# Mutating a nanobody against a DUF5329 protein

The target is a DUF5329 domain-containing protein from Burkholderiales: MFRRNFLVSMTSLLALGAARAAPAAHEQTRIEKLIRFVETQKDMKFVRNGTEYTCADAGRFLRGKLEAMGREVTTAREFIERIASKSSMSGQPYQVKFADGRTMLASQFLHEELKRLDSGATS

The starting binder is a nanobody (VHH): QLQLVESGGGLVQAGGSLRLSCTASGSTYEMGWFRQGPGKEREFVAVIARGGTTGYYVDSVKGRFTISRDNAKNTLYLQMNSLKSEDTAVYYCAAVGPFYDPHLYWGKGTRVTVSS

A model of the two together, with the target as the first chain:
Amino acid sequence: MFRRNFLVSMTSLLALGAARAAPAAHEQTRIEKLIRFVETQKDMKFVRNGTEYTCADAGRFLRGKLEAMGREVTTAREFIERIASKSSMSGQPYQVKFADGRTMLASQFLHEELKRLDSGATS
Amino acid sequence: QLQLVESGGGLVQAGGSLRLSCTASGSTYEMGWFRQGPGKEREFVAVIARGGTTGYYVDSVKGRFTISRDNAKNTLYLQMNSLKSEDTAVYYCAAVGPFYDPHLYWGKGTRVTVSS
């Protein structure tokens, strides 16, 4: 969704507010693939502010946060860094927790998948 | 418009305990506590997710403070134990509205003074 500030006065020089474009179609596809990658990890938990969530819940969370806070996100990398990496309230990194109890940063997990998508090695 | 009302602040001796409450006028997603000491910037204290059973804390309060919430009452709590003079601050309740509204809503604050 595009947003433009409408505080332009008709009696002054037109001051255009900064417009933020939605991502290009290929970036929208890459972002969607990352969210779907998270939400289909059935044996993994998404850890946010000390609470473990199912992957389905994590997918819902990421879509909601992107819709609410992603107006300036134009690339998949920006999605990872601005939406999927850390809590806006606490500043704490999100983590993923595997079935064996190991954890890693959600940002690292998603950057690795993005790299795989860019290499064409996985579908 | 989401409104947050804190209560429970007051004067307490060092080593004592105090429990803060914050009631929200509607549903929230994440809720947390921030504080601002005299002449200092506001700092994060603790946060808890809507479905969370445990919270996340700044290191300086771990083991002493416990955040909890009662979603049926739209109320957030902060149990503060083993209080130190450094904990003296105005404590603010904070919340993210439902559906991850980018607005971070704030209460007006409740004052906690820890005397030695």

The target site combines a helical surface running from Asp57 to Met69, the strand residues Arg48 and Tyr53, and loops around Asn49 and Met89. At the start, binder Glu30 forms a salt bridge with target Arg48, while binder Phe34, Val47, Val96 and Leu104 gather around target Met89.

Numbering is sequential along each chain and follows no antibody scheme. All structures and effects on binding are computed, so treat them as plausible guesses, not measurements. Each mutant is made from and compared with the parent sequence, the best design so far.

## Val96 to Ile, Gly97 to Arg

Val96 rests against target Met89, while Gly97 has no stable contact. The pair is predicted to improve binding greatly and is carried forward.

Ile96 stays on Met89, and Arg97 finds no lasting partner. Binder Phe99 now meets target Tyr53 and Phe61, and its backbone hydrogen-bonds to target Arg48, although binder Pro102 leaves target Ala68. Either mutation may help by repositioning the loop.

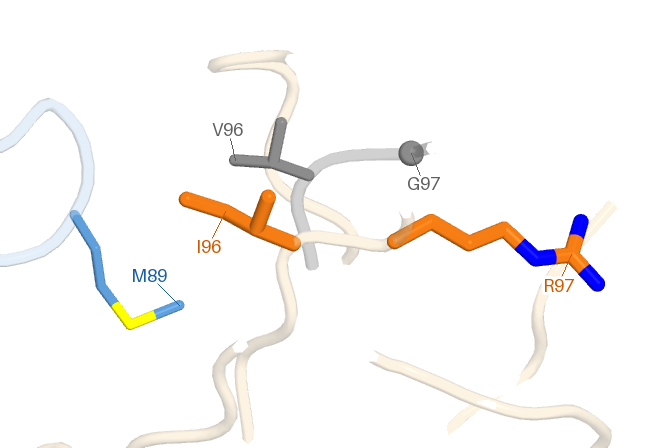
Val96 to Ile and Gly97 to Arg beside target Met89, with old side chains gray, new ones orange and target residues blue. The close-ups each come from a single predicted structure, whose polar contacts are dashed; the description keeps to bonds found in a majority of the models.

## His103 to Tyr

His103 has no consistent target partner. The mutation is predicted to be harmless but brings no clear gain, so the parent sequence stays.

Tyr103 reaches target Met69, and the backbone of binder Pro102 hydrogen-bonds to target Ser88. Binder Tyr56 loses its hydrogen bond to target Gln92, perhaps offsetting these gains.

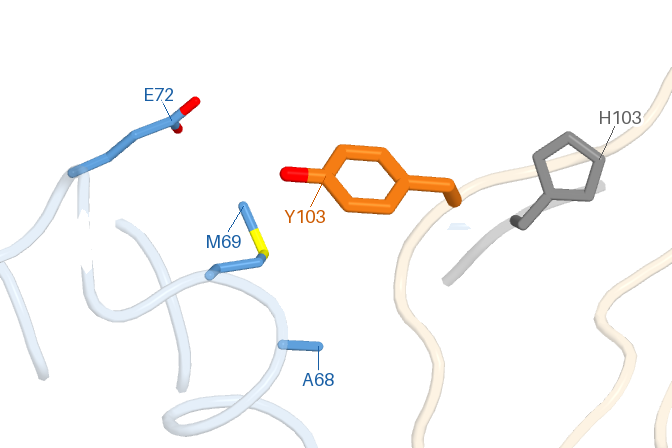
His103 to Tyr, with target Ala68, Met69 and Glu72.

## Thr53 to Ser, Pro98 to Gly, Tyr100 to Ser

Of these binder residues, only Tyr100 steadily touches the target, at Phe61 and Gly64. The mutant ranks far better and becomes the parent sequence.

Ser100 hydrogen-bonds to the backbone of target Phe61 and lies against Gly64 and Lys65, while binder Pro102 regains target Ala68. A small polar side chain probably fits closer to the helix. Binder Ser53 and Gly98 make no lasting contact but may contribute through loop shape.

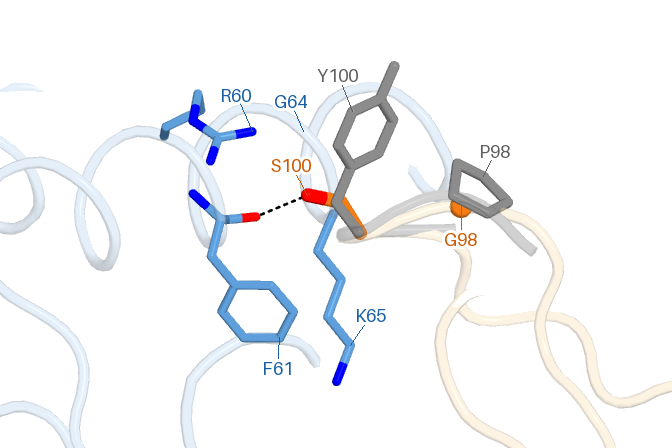
Tyr100 to Ser and Pro98 to Gly, with target Arg60, Phe61, Gly64 and Lys65.

## Phe99 to Glu, Ser100 to Phe

Phe99 lies against target Tyr53, Arg60 and Phe61, and Ser100 bonds to the helix backbone. Together the mutations are predicted to impair binding severely.

Glu99 trades the ring's contacts for a salt bridge with target Arg60, and Phe100 touches the helix without the hydrogen bond. The salt bridge from binder Glu30 to target Arg48 also goes. The new charge pair apparently cannot repay these losses.

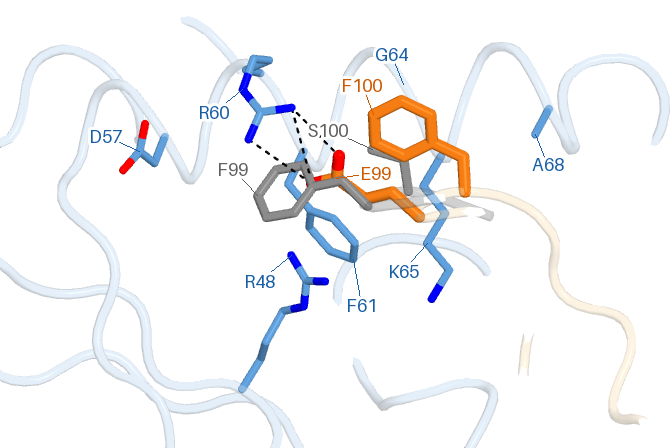
Phe99 to Glu and Ser100 to Phe, with target Arg48, Arg60, Phe61 and Gly64.

## Gly32 to Ala

Gly32 only grazes target Met89. The mutant ranks about the same and is not kept.

Ala32 settles against Met89, but binder Val47 loses contact with it. There seems to be room for a methyl group, with little net benefit.

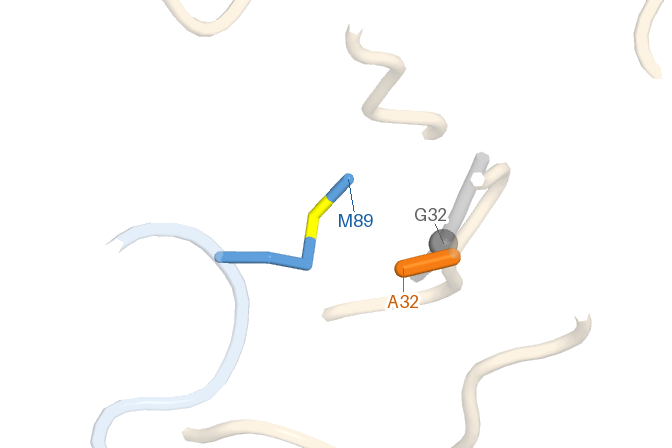
Gly32 to Ala beside target Met89.

## Tyr29 to Glu, Tyr56 to Ile

Tyr29 hydrogen-bonds to target Tyr53, and Tyr56 covers target Asn49, Gly50 and Gln92. This mutant ranks far worse.

Glu29 keeps the hydrogen bond, but Ile56 misses Gly50. Binder Phe99 and Ser100 lose their hydrogen bonds to the target, suggesting that the disturbance spreads across the interface.

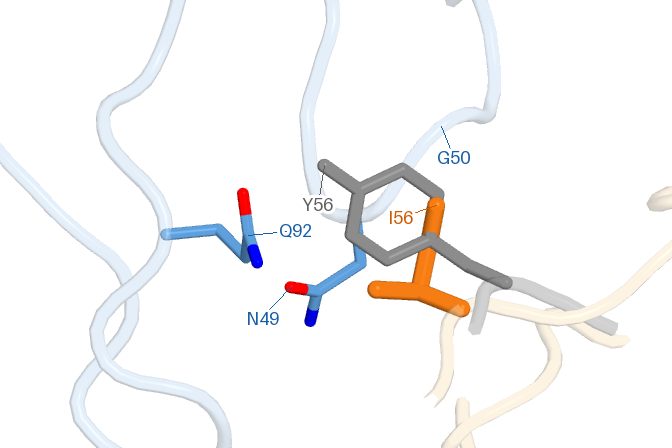
Tyr56 to Ile, with target Asn49, Gly50 and Gln92.

## Gly32 to Lys, Tyr56 to Arg, Ile96 to Leu

Gly32 and Ile96 lightly touch target Met89, while Tyr56 lies over the target's Asn49 loop. The combination is predicted to be very harmful.

The binder can no longer be placed reliably, so its contacts are unknown. A long, charged lysine beside the nonpolar methionine is one possible cause.

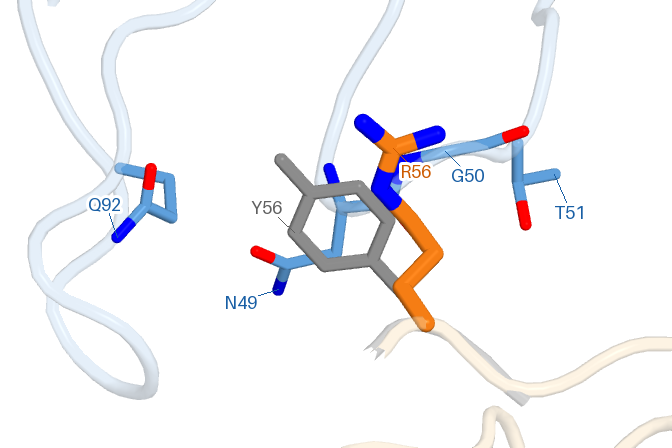
Tyr56 to Arg, overlaid on the parent's pose, with target Asn49, Gly50, Thr51 and Gln92.

## Glu30 to Val

Glu30 makes a salt bridge with target Arg48 and a hydrogen bond to target Asn49. This single mutation is predicted to impair binding greatly.

No trustworthy arrangement of the complex emerges. Valine's side chain can make neither interaction, so the glutamate is probably a polar anchor.

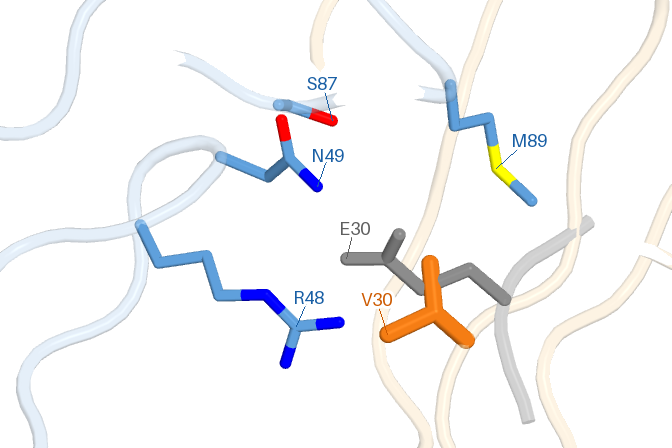
Glu30 to Val, with target Arg48, Asn49, Ser87 and Met89.

## Gly32 to Lys, Ile96 to Trp

Both original residues brush target Met89, and Ile96 also brushes target Arg48. The mutant ranks far below the parent sequence.

Its position on the target is uncertain. Either large side chain could crowd the space that Met89 occupies.

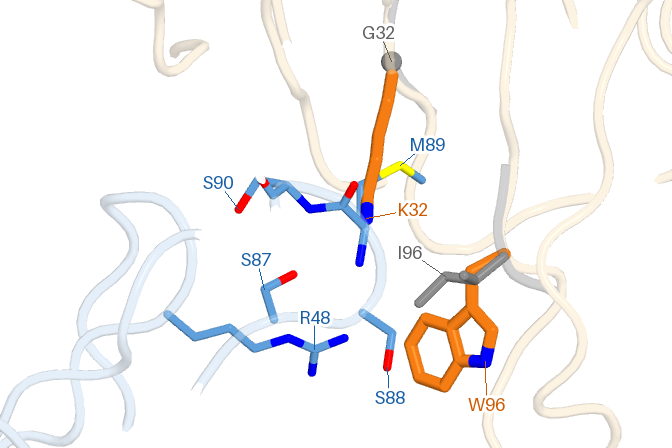
Gly32 to Lys and Ile96 to Trp, overlaid on the parent's pose, with target Arg48 and Ser87 through Ser90.

## Ala95 to Asp

Ala95 is just within reach of target Met89. Aspartate here is predicted to be very harmful.

The complex has no dependable geometry to inspect. Burying a charge in largely nonpolar surroundings is likely costly, either for the interface or for the nanobody's own fold.

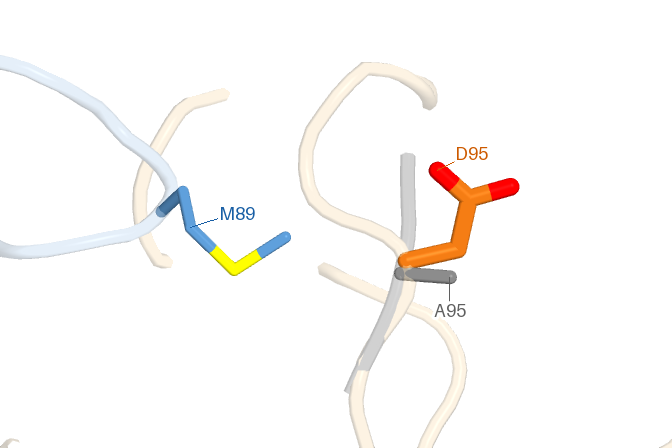
Ala95 to Asp, overlaid on the parent's pose, with target Met89.

## Tyr29 to Glu

Tyr29, which hydrogen-bonds to target Tyr53, now changes alone. The result ranks far worse.

Glu29 scarcely reaches Tyr53, and binder Phe99 and Ser100 again lose their hydrogen bonds. They also did so when Glu29 kept its bond to Tyr53, so the tyrosine ring itself may support the neighboring loop.

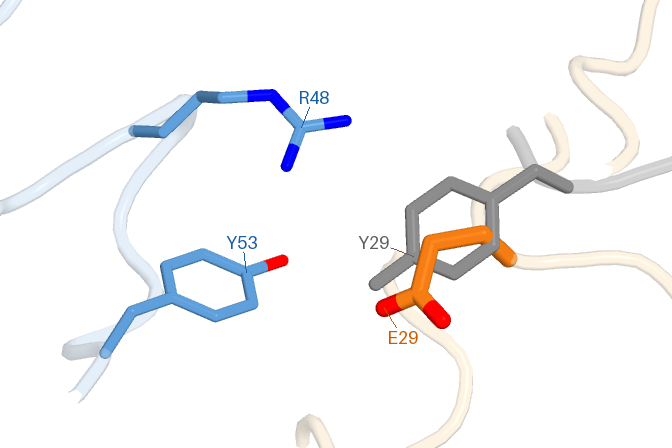
Tyr29 to Glu, with target Arg48 and Tyr53.

## Ile96 to Asn, Phe99 to Met, Leu104 to Ile

On the target, Ile96 skims Arg48 and Met89, Phe99 meets Tyr53, Arg60 and Phe61, and Leu104 touches Ser88 and Met89. These mutations are predicted to impair binding strongly.

Asn96 contacts Met89, Met99 exchanges Arg60 for target Asp57, and Ile104 loses Ser88. Much of the interface survives, so contacts alone explain little. Added polarity beside Met89 or the missing aromatic ring may matter.

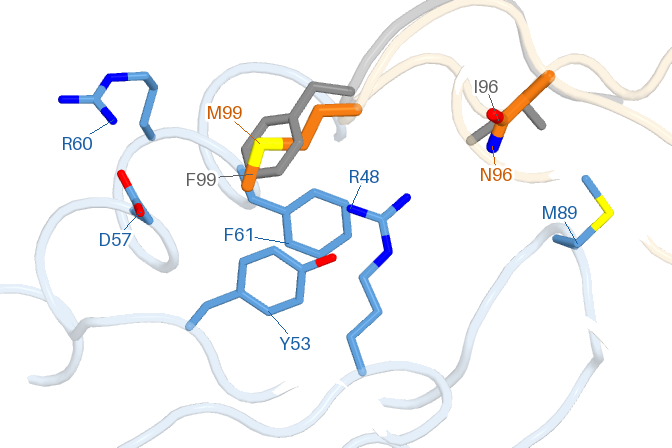
Phe99 to Met and Ile96 to Asn, with target Tyr53, Asp57, Arg60, Phe61 and Met89.

## Val47 to Ala, Tyr56 to His

Val47 bridges target Asn49 and Met89, and Tyr56 spans target Asn49, Gly50 and Gln92. With both replaced, the design ranks far worse.

Ala47 loses Asn49, His56 loses Gly50, and the hydrogen bonds from binder Phe99 and Ser100 disappear. The smaller side chains may leave the target loop poorly supported and let the binder shift.

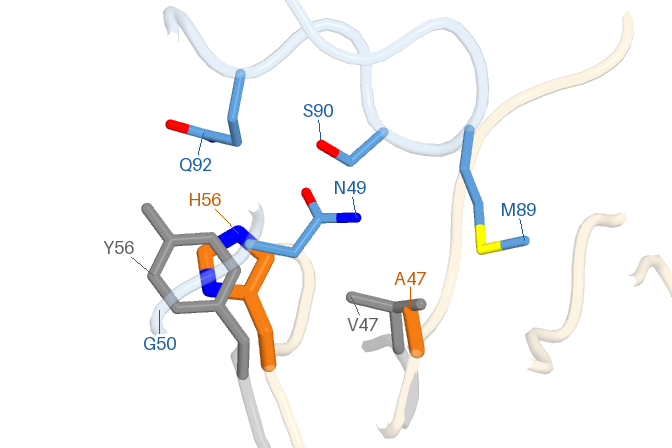
Val47 to Ala and Tyr56 to His, with target Asn49, Gly50, Met89 and Gln92.

## Gly51 to Phe, Gly52 to Ala, Ser100 to Tyr

Neither glycine has a stable contact, whereas Ser100 bonds to the backbone of target Phe61. The mutations are predicted to be harmful.

Phe51 finds no partner, and Ala52 only grazes target Thr51. Tyr100 lies along the helix without serine's hydrogen bond, a plausible cause that this mutant does not isolate.

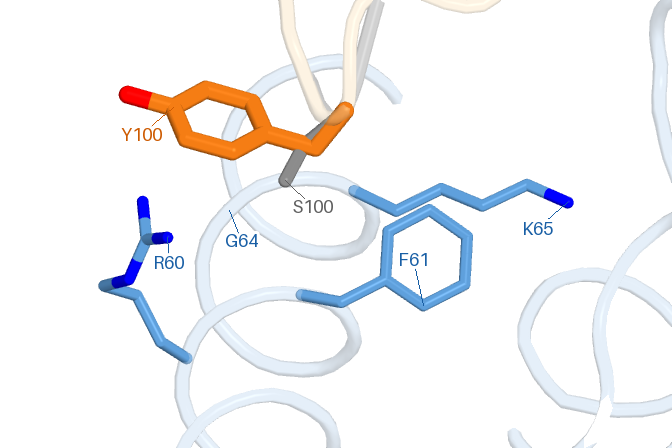
Ser100 to Tyr, with target Arg60, Phe61, Gly64 and Lys65.

## Tyr29 to Val

Tyr29 reaches target Tyr53 through a hydrogen bond. Valine in its place ranks far worse.

Val29 holds no lasting contact, and binder Phe99 and Ser100 lose their hydrogen bonds. Since nonpolar valine and charged glutamate behave alike, the loss of tyrosine is the likely problem.

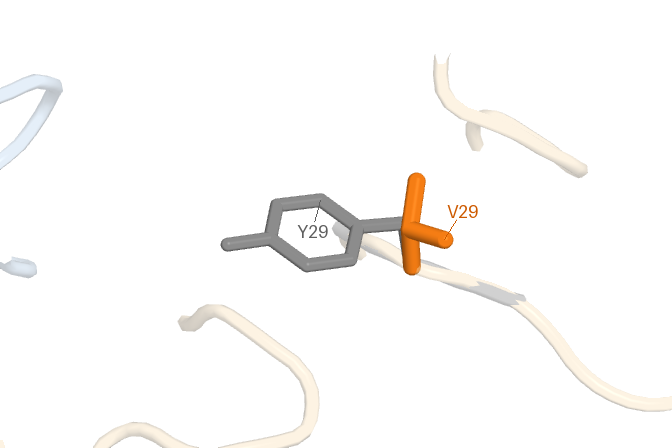
Tyr29 to Val, with the parent overlaid on the mutant's pose and no target residue near enough to draw.

## Tyr29 to Phe, Phe99 to Gly, Asp101 to Glu

Tyr29 and Phe99 both engage target Tyr53, with Phe99 also reaching the helix, while Asp101 has no regular partner. The set is predicted to impair binding severely.

The binder's placement becomes unreliable. Losing the Phe99 ring or the Tyr29 hydroxyl could be responsible, as could a more flexible loop.

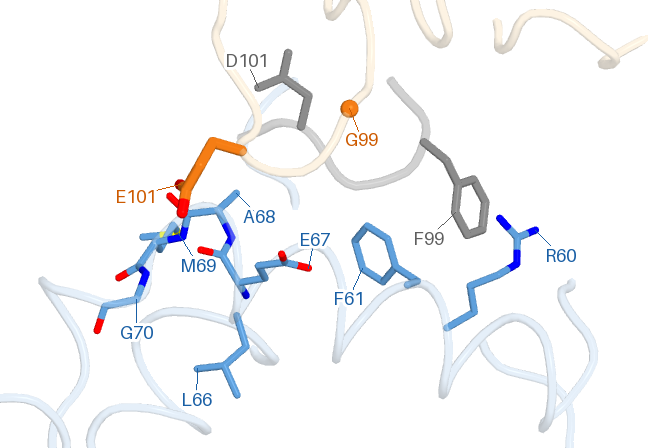
Phe99 to Gly and Asp101 to Glu, overlaid on the parent's pose, with target Arg60, Phe61 and Leu66 through Gly70.

## His103 to Tyr

In the current parent sequence, His103 still has no stable target contact. The mutation is predicted to be helpful this time and is carried forward.

Tyr103 only brushes target Ala68 and Met69, which hardly explains the gain. The same mutation was neutral earlier, so its effect may depend on the intervening changes, such as binder Gly98 and Ser100.

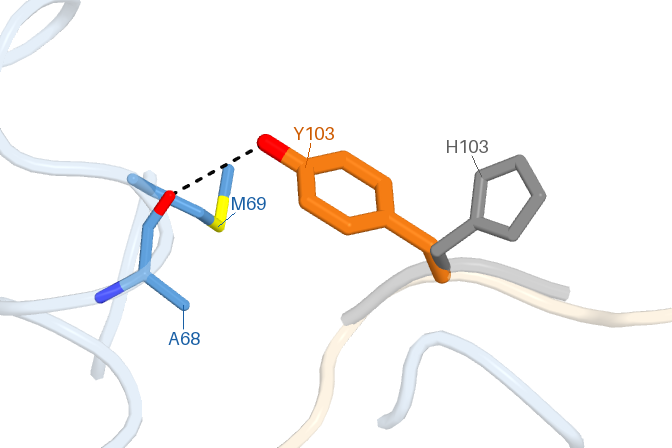
His103 to Tyr, with target Ala68 and Met69.

## Val47 to Gln, Ala94 to Val, Pro102 to Tyr

Val47 touches target Asn49 and Met89, and Ala94 skims the latter. Pro102 sits against target Lys65, Ala68 and Met69, its backbone hydrogen-bonded to target Ser88. The mutant ranks far worse.

Gln47 adds a hydrogen bond to Asn49 and Val94 closes in on Met89, but Tyr102 loses Lys65 and Ser88. Proline's compact, rigid shape may matter more than the additions, though crowding around Met89 is also possible.

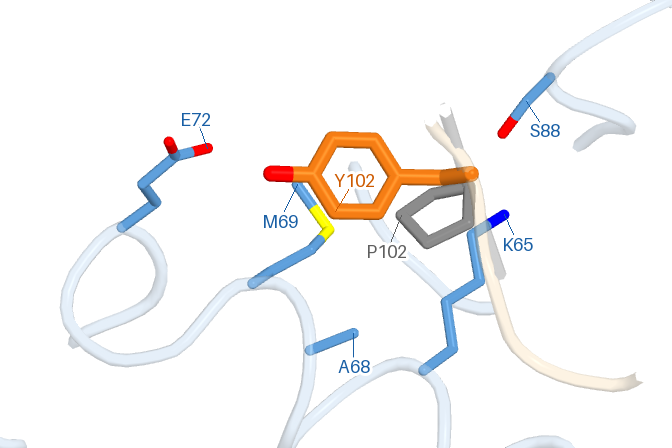
Pro102 to Tyr, with target Lys65, Ala68, Met69, Glu72 and Ser88.

## Ser100 to Trp

Ser100 nestles against target Phe61, Gly64 and Lys65 and bonds to the Phe61 backbone. Tryptophan is predicted to be very harmful.

Trp100 touches the same residues but lacks the hydrogen bond. In line with the tyrosine and phenylalanine variants, this suggests that the helix surface exposed at Gly64 suits a small hydroxyl side chain better than a ring.

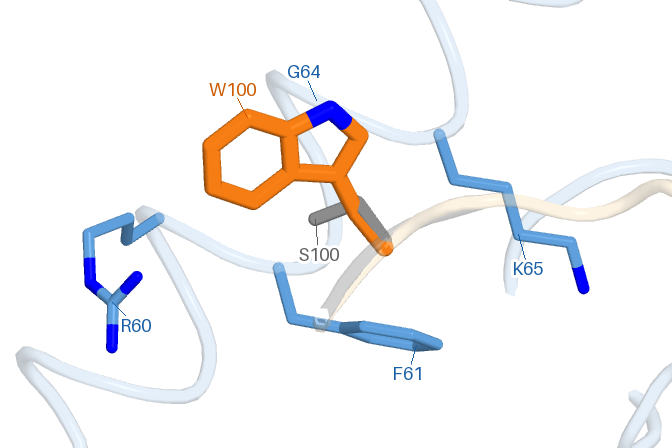
Ser100 to Trp, with target Arg60, Phe61, Gly64 and Lys65.

## The final design and what the target wants

The best design carries Thr53 to Ser, Val96 to Ile, Gly97 to Arg, Pro98 to Gly, Tyr100 to Ser and His103 to Tyr. It ranks far better than the start, and its interface is predicted with confidence.

Its sequence is: QLQLVESGGGLVQAGGSLRLSCTASGSTYEMGWFRQGPGKEREFVAVIARGGSTGYYVDSVKGRFTISRDNAKNTLYLQMNSLKSEDTAVYYCAAIRGFSDPYLYWGKGTRVTVSS

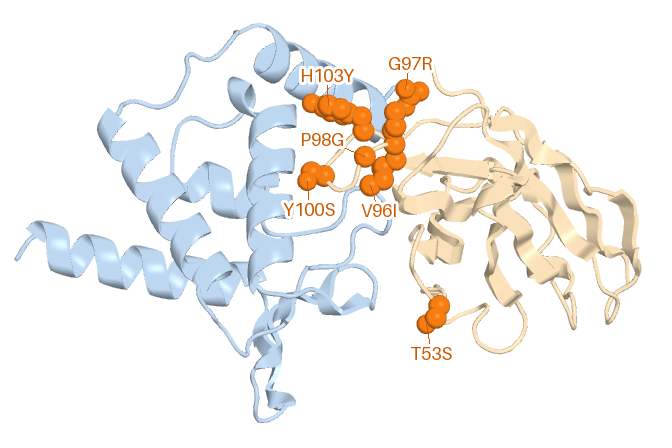
The final complex, with the target pale blue, the binder pale orange and side chains that differ from the start as orange spheres.

Facing target Arg48, Asn49 and Tyr53, the predictions favor an acidic Glu30 and an aromatic, hydrogen-bonding Tyr29. Against the target helix they favor a small hydroxyl side chain at binder position 100 and, in the final loop, tyrosine at 103. Single mutations support each of these preferences.

Combined mutations suggest, less directly, keeping binder Phe99 as a ring against target Tyr53 and Phe61, Pro102 as a compact contact with the helix, and Tyr56 as a broad cover for the target's Asn49 loop. Target Met89 is modelled in a nonpolar pocket formed by binder Phe34, Phe44, Val47 and Leu104.

The predictions disfavor charge or great bulk near that pocket, at binder positions 32, 95 and 96. They also disfavor aromatic rings at position 100, and new polar contacts bought at the expense of existing close packing.